Designing an antibody Fv against a MerR-like HTH DNA binding protein

The target is a MerR-like helix-turn-helix (HTH) DNA binding protein, or possibly one domain of it.

Target sequence: MKQTTLPAEDDTFIRPAEAAKLVGVNVRTLARWEDSGRLTAHRTAGGKRRYRRGDIIALITAQPA

Starting heavy and light chains: VH: QVQLVQSGAEVKKPGSSVKVSCKASGGSISDFYISWVRQAPGQGLEWMGWILPLIDLANYAQKFQGRVIITADESSNTAYMELNSLKSEDTAVYYCAKRPNYNDELFGDNSHGLLDIWGQGTMVTVSS VL: DIVLTQTPLSLPVSLGDQASISCRSSQSLLDSLGDTFFHWYLQKPGQSPKLLIYKVSNRFSGVPDRFSGSGSGTDFTLKISRVEAEDLGVYFCSQARSMVSLTFGAGTKLELK

The two are predicted to dock like this:
Amino acid sequence: MKQTTLPAEDDTFIRPAEAAKLVGVNVRTLARWEDSGRLTAHRTAGGKRRYRRGDIIALITAQPA
Amino acid sequence: QVQLVQSGAEVKKPGSSVKVSCKASGGSISDFYISWVRQAPGQGLEWMGWILPLIDLANYAQKFQGRVIITADESSNTAYMELNSLKSEDTAVYYCAKRPNYNDELFGDNSHGLLDIWGQGTMVTVSS
Amino acid sequence: DIVLTQTPLSLPVSLGDQASISCRSSQSLLDSLGDTFFHWYLQKPGQSPKLLIYKVSNRFSGVPDRFSGSGSGTDFTLKISRVEAEDLGVYFCSQARSMVSLTFGAGTKLELK
């Protein structure tokens, strides 16, 4: 049974460096994906980027169009 | 530099299972994806799936879904591929291979699908 | 599934010849951000495959400049300007337009006449 079946964990927010490590890309690629609409970034009160973990997992498991 | 060392050759009977190990050295397996690729004698390469050990997330090629289990053990720095219900057609050399680390600048911003370091291969022979 | 078709499957050469290997994809490998995850591997006799060219045209570390890759979309080519004995083996193209599917061409065996 995989942890991805636990909705609460998917609702956690992770920092850009952690998201980059999960996807296997540079953080610049995440920014390009945000700019193109493939990925939504959320902001802390201080303006720092955070990504929803479930959105990141969906990216690395997405089937081709 | 990362190296991947695989377990030794195996001879199996049809209907049994095999579990091949892939031990990393020179780096942590939590830093990269590991893929498994097989090659039947005289044939081409066939991707079986990958694992991201950091979060224990695996994906399998459609052909192997339901027969293959890919796992990793961070404490031993080792990935495993288990193939069940073996048939003679599963006779092949099984390779593990890694994707470049997420922070490896040599390959630009995105290296998905790239297998830069390969294990030496493990021959699995399935015969009655 | 994306199918990669390599031609020729066998390429007999003399040392010093130029060699050209083609790989054609059943779908465009150009993604929406302008990236193409198409790679070449060489498997010498008795060895594991080794990365040769990544992202169409970039030589991996230690690969001689007599190797060049080119192409876009669905059509890709690997060229060897002057074949040497160490170049003999089987060449595989690969694609990874998505993270959940990798496929390989059937291979091209570069061998002496």

Numbering runs sequentially along each chain. Antibody residues are marked heavy or light, and all other residues belong to the target.

The site is largely helical. It includes Ala20 to Val23, a loop from Gly24 to Asn26, a helix bearing Arg28, Thr29, Arg32, Trp33 and Ser36, nearby Arg38, and the stretch from Ile60 to Pro64. All structures and binding outcomes here are computed predictions, with no measurements behind them. Each step makes one or two swaps in the reference, the best design so far, beginning with the starting design.

1. What happens on changing heavy asparagine 59 to tryptophan, where the asparagine only grazes Ile60 and Thr61? Predicted binding stays about the same, so the reference stands. The tryptophan rests against Gln3 and Thr61, while heavy Trp50 replaces heavy Leu57 against Ile60 and heavy Asp109 loses a hydrogen bond to Thr29. Gains and losses may simply cancel.

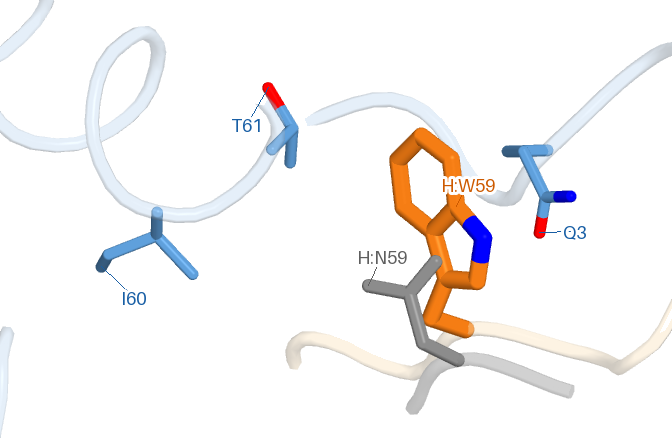
Heavy asparagine 59 (gray) to tryptophan (orange), with target Gln3, Ile60 and Thr61 in blue. Each close-up shows one of several predicted models, with close polar atoms joined by dashes; some don't hold up in repeat predictions, and the text doesn't count them.

2. Heavy Asn110 lies against Val25, so what comes of changing heavy asparagine 110 to tyrosine? The swap is predicted to leave binding much as it is and is not kept. The tyrosine finds no lasting partner. Light Asp31 gains a salt bridge to Arg38 as heavy Asp109 loses one to Arg28, which suggests rearrangement without net benefit.

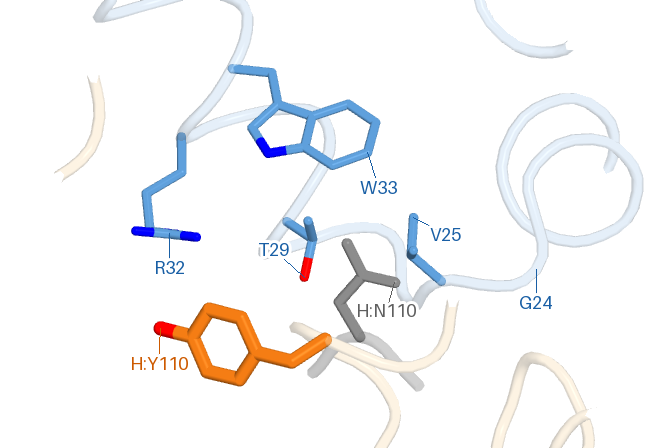
Heavy asparagine 110 to tyrosine, with target Gly24, Val25, Thr29, Arg32 and Trp33.

3. Does changing light serine 32 to aspartate matter, when the serine has no stable contact with the target? It is predicted to improve binding, and this design becomes the reference. The aspartate forms a salt bridge with Arg38. The likely benefit is a negative charge placed within reach of a positive one, at no cost to existing contacts.

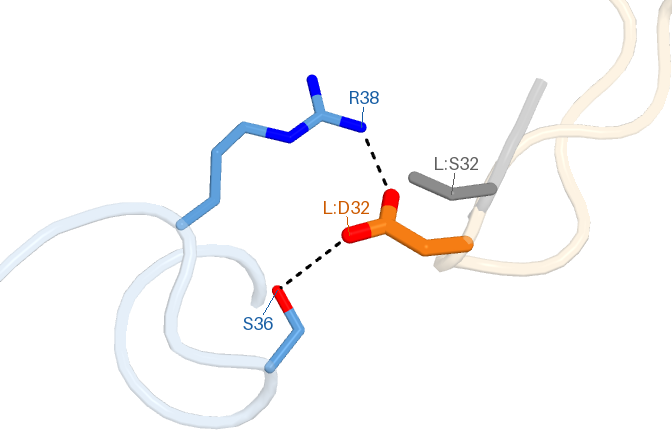
Light serine 32 to aspartate, with target Ser36 and Arg38.

4. What about light methionine 99 to glutamine, at a position that leans on Ile60? This is predicted to impair binding, so methionine stays. The glutamine only brushes Val23, Trp33, Leu59 and Ile60. Though similar in length to methionine, it ends in a polar amide, which probably suits these hydrophobic neighbors poorly.

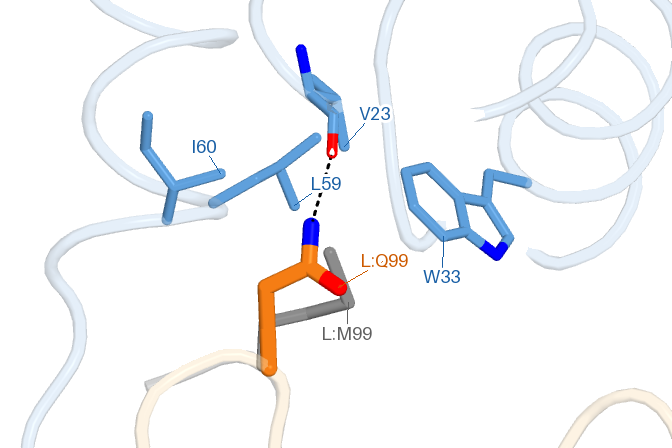
Light methionine 99 to glutamine, with target Val23, Trp33, Leu59 and Ile60.

5. Heavy Leu57 touches Ile60 and Thr61, while heavy Asp109 forms a salt bridge with Arg28 and hydrogen bonds through its backbone to Asn26 and Thr29. How do heavy leucine 57 to glutamine and heavy aspartate 109 to glutamate fare together? The pair is predicted to diminish binding and is dropped. The glutamate pairs with both Arg28 and Arg32, but the glutamine scarcely reaches Ile60 and Thr61. Lost hydrophobic contact may outweigh the added salt bridge, although neither swap is tested alone.

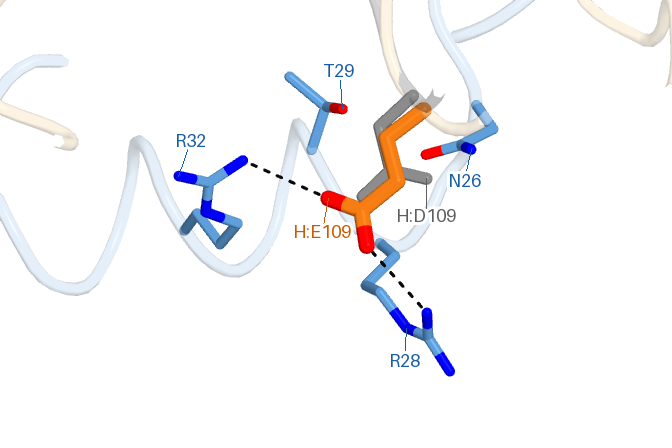
Heavy aspartate 109 to glutamate, with target Asn26, Arg28, Thr29 and Arg32.

6. With heavy Leu54 sitting against Lys21, what follows from changing heavy leucine 54 to phenylalanine? The swap is predicted to impair binding, and leucine remains. The ring touches Leu22 as well as Lys21, so the contacts do not explain the setback.

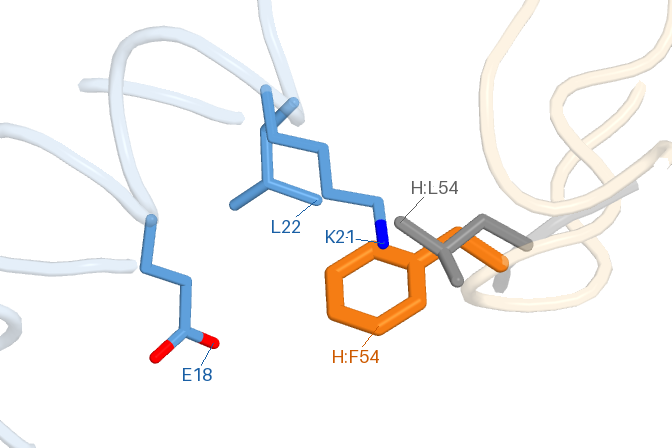
Heavy leucine 54 to phenylalanine, with target Glu18, Lys21 and Leu22.

7. What if the swap is heavy aspartate 109 to asparagine, at the residue engaging Asn26, Arg28 and Thr29? It is predicted to diminish binding, leaving the reference unchanged. The complex cannot be modelled reliably, so its contacts are unknown. Asparagine has nearly the shape of aspartate without the charge, making lost attraction to Arg28 a plausible cause.

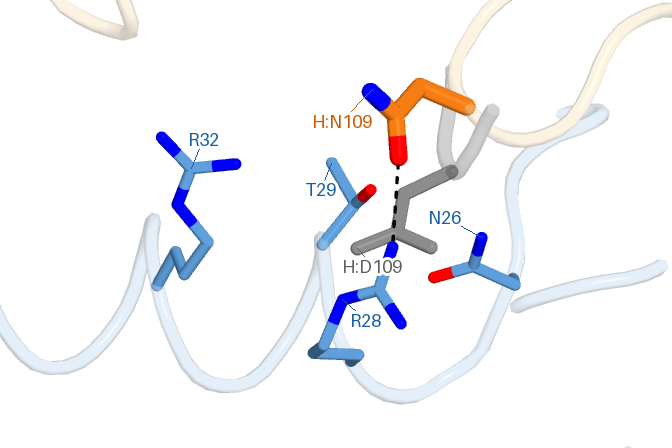
Heavy aspartate 109 to asparagine, with target Asn26, Arg28, Thr29 and Arg32.

8. Heavy Tyr102 covers Ala20, Lys21 and Gly24; how does the design respond to changing heavy tyrosine 102 to tryptophan? Little change in binding is predicted, and the reference keeps tyrosine. Tryptophan covers the same residues, apparently offering an equivalent flat face to the helix end.

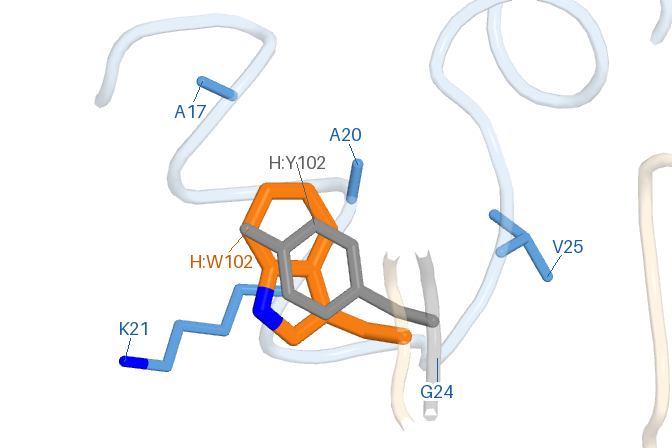
Heavy tyrosine 102 to tryptophan, with target Ala17, Ala20, Lys21, Gly24 and Val25.

9. And heavy tyrosine 102 to leucine, on that same patch of Ala20, Lys21 and Gly24? This swap is predicted to impair binding and is set aside. Leucine retains only Lys21, and heavy Tyr33, heavy Leu52 and heavy Leu54 lose packing along Lys21 to Val23. A broad ring may help seat the neighboring antibody loops as well as its own.

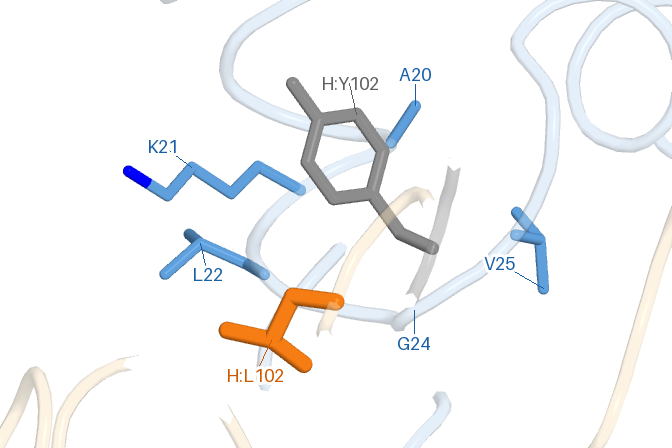
Heavy tyrosine 102 to leucine, with target Ala20, Lys21, Leu22, Gly24 and Val25.

10. Light Val100 lies along Thr61, Ala62, Gln63 and Pro64, so what does light valine 100 to asparagine do? It is predicted to boost binding and enters the reference. The asparagine hydrogen bonds to the backbone of Ile60 and Ala62, while heavy Asn59 bonds to Gln63 and light Ser101 meets Pro64. Backbone groups at the end of a helix often lack partners, and the amide probably satisfies them as valine cannot.

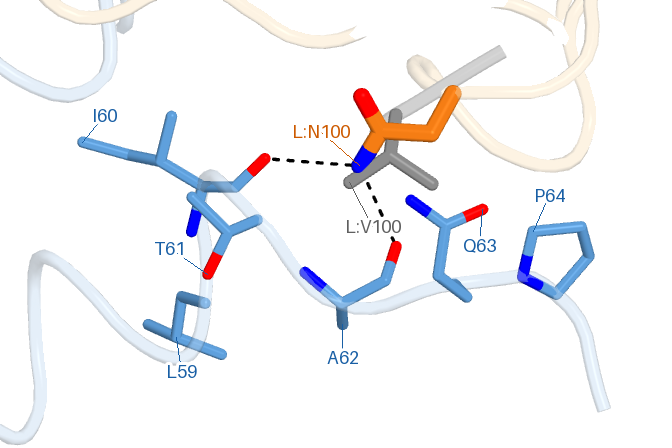
Light valine 100 to asparagine, with target Leu59 through Pro64.

11. What is the effect of heavy arginine 99 to glutamine, given that the arginine hydrogen bonds to the backbone of Val23 and Gly24? The change is predicted to diminish binding, so arginine is retained. Glutamine makes no persistent contact, although heavy His112 picks up a bond to the Val23 backbone. The shorter side chain probably cannot span the gap.

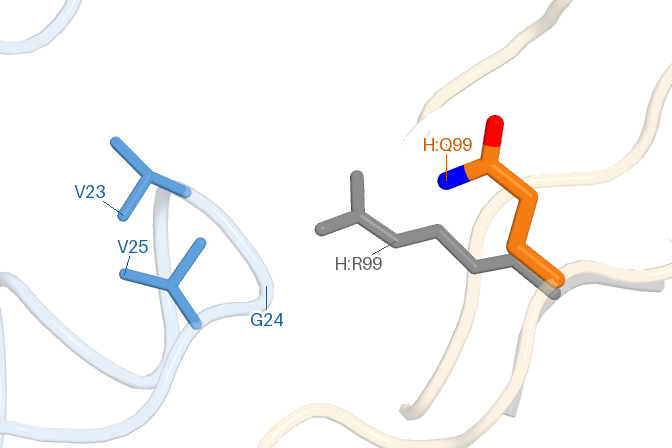
Heavy arginine 99 to glutamine, with target Val23, Gly24 and Val25.

12. Heavy Asp109 still holds Asn26, Arg28 and Thr29; what results from heavy aspartate 109 to leucine? This is predicted to impair binding severely and is discarded. Leucine makes only glancing contact with Asn26, and the salt bridge and backbone hydrogen bonds disappear. Together with the asparagine result, this suggests that the position needs a negative charge near Arg28.

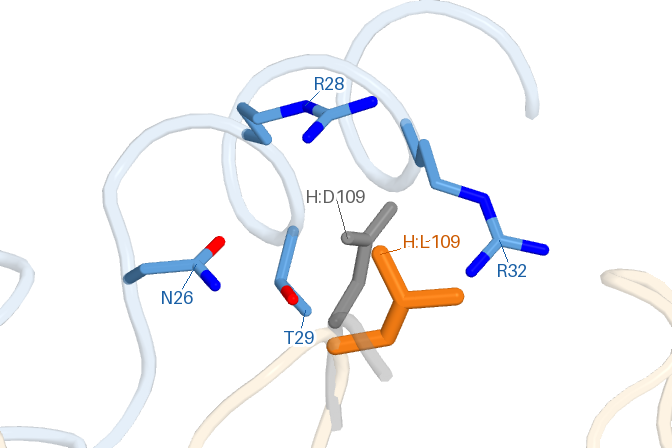
Heavy aspartate 109 to leucine, with target Asn26, Arg28, Thr29 and Arg32.

13. How does heavy asparagine 59 to tryptophan fare in the current reference, where the asparagine hydrogen bonds to Gln63? Here it is predicted to improve binding, and it is carried forward. The ring settles against Thr61 and Gln63, while heavy Tyr102 gains contact with Val25 and a backbone hydrogen bond to Asn26. The same swap is neutral in step 1, before light Asp32 and light Asn100 arrive. The latter may arrange the target's tail to receive the ring, though its role is not isolated.

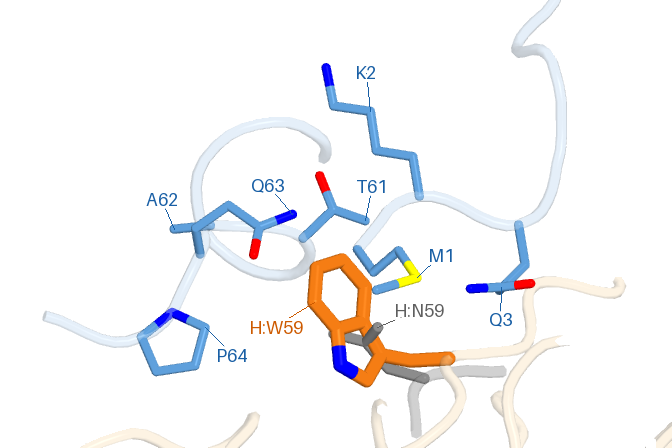
Heavy asparagine 59 to tryptophan, with target Met1 through Gln3 and Thr61 through Pro64.

14. What happens with heavy leucine 52 to tyrosine plus heavy isoleucine 55 to aspartate, where both old residues press against Leu22? Together they are predicted to diminish binding sharply, and neither is kept. No dependable arrangement of the complex emerges. Crowding by tyrosine or a charge beside hydrophobic Leu22 could be responsible, but the effects cannot be separated.

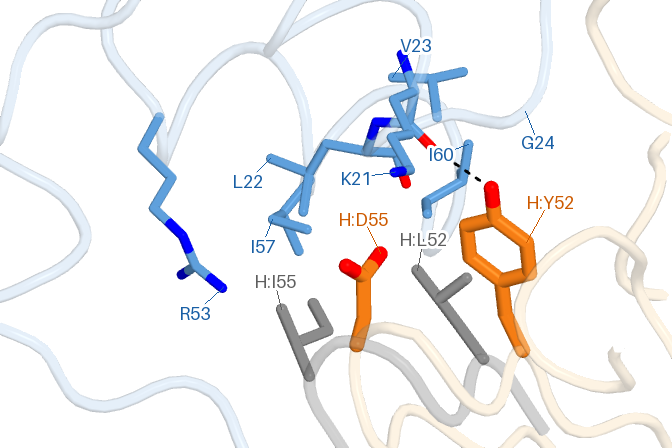
Heavy leucine 52 to tyrosine and heavy isoleucine 55 to aspartate, with target Lys21 through Gly24, Arg53, Ile57 and Ile60.

15. Heavy Tyr102 now touches Ala20, Lys21, Gly24 and Val25 and bonds backbone to backbone with Asn26. What of heavy tyrosine 102 to glutamine? It is predicted to impair binding greatly, so the reference holds. Glutamine touches the same patch, but both it and heavy Gly108 lack the reference's backbone bonds to Asn26. A flexible side chain may support this antibody loop less well than a rigid ring.

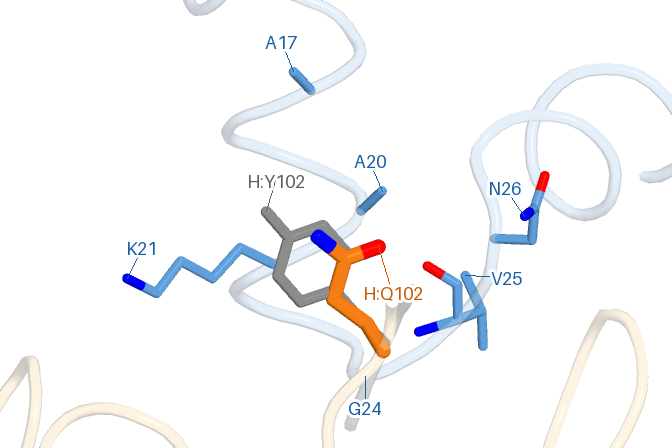
Heavy tyrosine 102 to glutamine, with target Ala17, Ala20, Lys21, Gly24, Val25 and Asn26.

16. Starting from those same contacts, what does heavy tyrosine 102 to phenylalanine bring? Removing the hydroxyl is predicted to diminish binding, and tyrosine stays. The ring keeps Ala20, Lys21 and Gly24 but loses Val25 and the Asn26 bond, and light Asp31 loses its salt bridge to Arg38. Since tryptophan is tolerated earlier, a polar group on the ring or its extra reach may help, although no hydrogen bond from the hydroxyl to the target is evident.

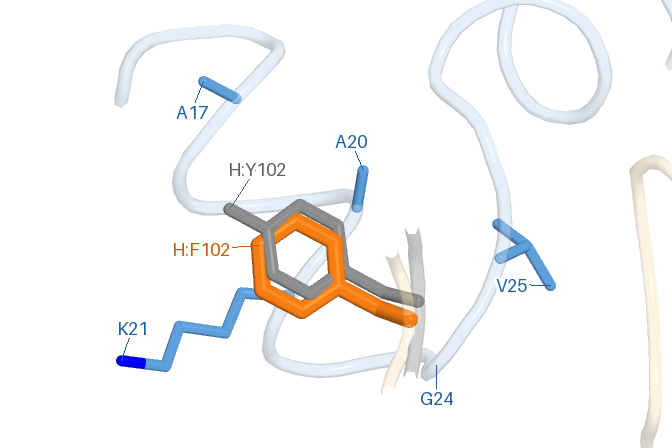
Heavy tyrosine 102 to phenylalanine, with target Ala17, Ala20, Lys21, Gly24 and Val25.

17. What comes of light phenylalanine 60 to alanine with light alanine 96 to serine, when neither old residue keeps contact with the target? The pair is predicted to boost binding and joins the reference. Neither new residue engages the target. Elsewhere, heavy Asn110 gains hydrogen bonds to Thr29 and Trp33, and light Asp32 to Ser36, while heavy Arg99 releases Gly24 and heavy Leu57 leaves Thr4. An indirect shift of the loops is plausible, but neither swap can be credited alone.

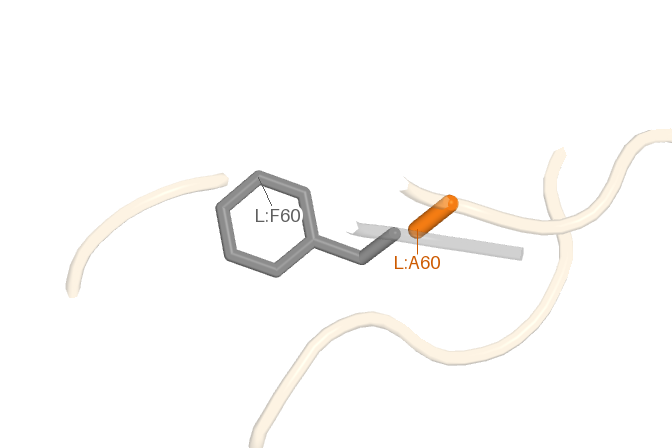
Light phenylalanine 60 to alanine, with no target residue near enough to be drawn.

The design from step 17 is the best overall and is predicted to bind far better than the start. It carries heavy Trp59 and light Asp32, Ala60, Ser96 and Asn100.

Final sequence: VH: QVQLVQSGAEVKKPGSSVKVSCKASGGSISDFYISWVRQAPGQGLEWMGWILPLIDLAWYAQKFQGRVIITADESSNTAYMELNSLKSEDTAVYYCAKRPNYNDELFGDNSHGLLDIWGQGTMVTVSS VL: DIVLTQTPLSLPVSLGDQASISCRSSQSLLDDLGDTFFHWYLQKPGQSPKLLIYKVSNRASGVPDRFSGSGSGTDFTLKISRVEAEDLGVYFCSQSRSMNSLTFGAGTKLELK

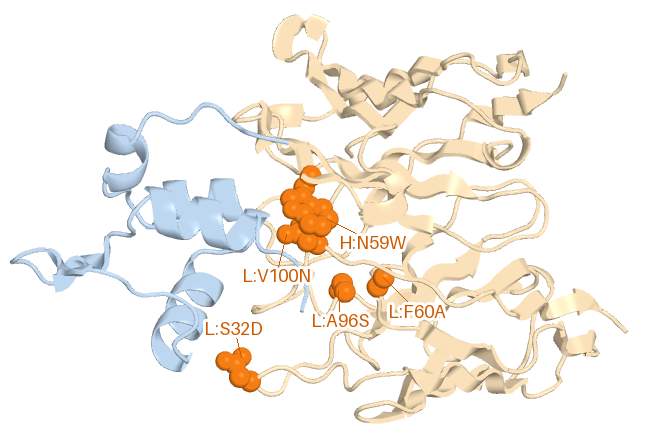
The whole final complex, with the target in pale blue, the antibody in pale orange and side chains that differ from the start as orange spheres.

What does this target want from a binder? The predictions favor acidic side chains facing its basic ones: heavy Asp109 and heavy Glu105 at Arg28, light Asp31 and light Asp32 at Arg38, and heavy Asp31 at Lys21. On its hydrophobic patches they favor nonpolar, nonaromatic side chains: heavy Leu52, Leu54 and Ile55 around the target's Lys21 and Leu22, heavy Leu57 at Ile60, and light Met99 near Val23.

Heavy position 102 does best with a large aromatic ring bearing a polar group, either tyrosine or, in the one setting tried, tryptophan. Along Ile60 to Pro64, the favored combination is an amide at light 100 to bond with the backbone and tryptophan at heavy 59 to lie alongside. Arginine is preferred to glutamine at heavy 99, although its direct contacts fade in the final model.

The predictions argue against removing the charge at heavy 109, shrinking heavy 102, placing phenylalanine at heavy 54 or making light 99 polar. Less certainly, because those swaps come in pairs, they also disfavor extra bulk at heavy 52 and polar side chains at heavy 55 and 57.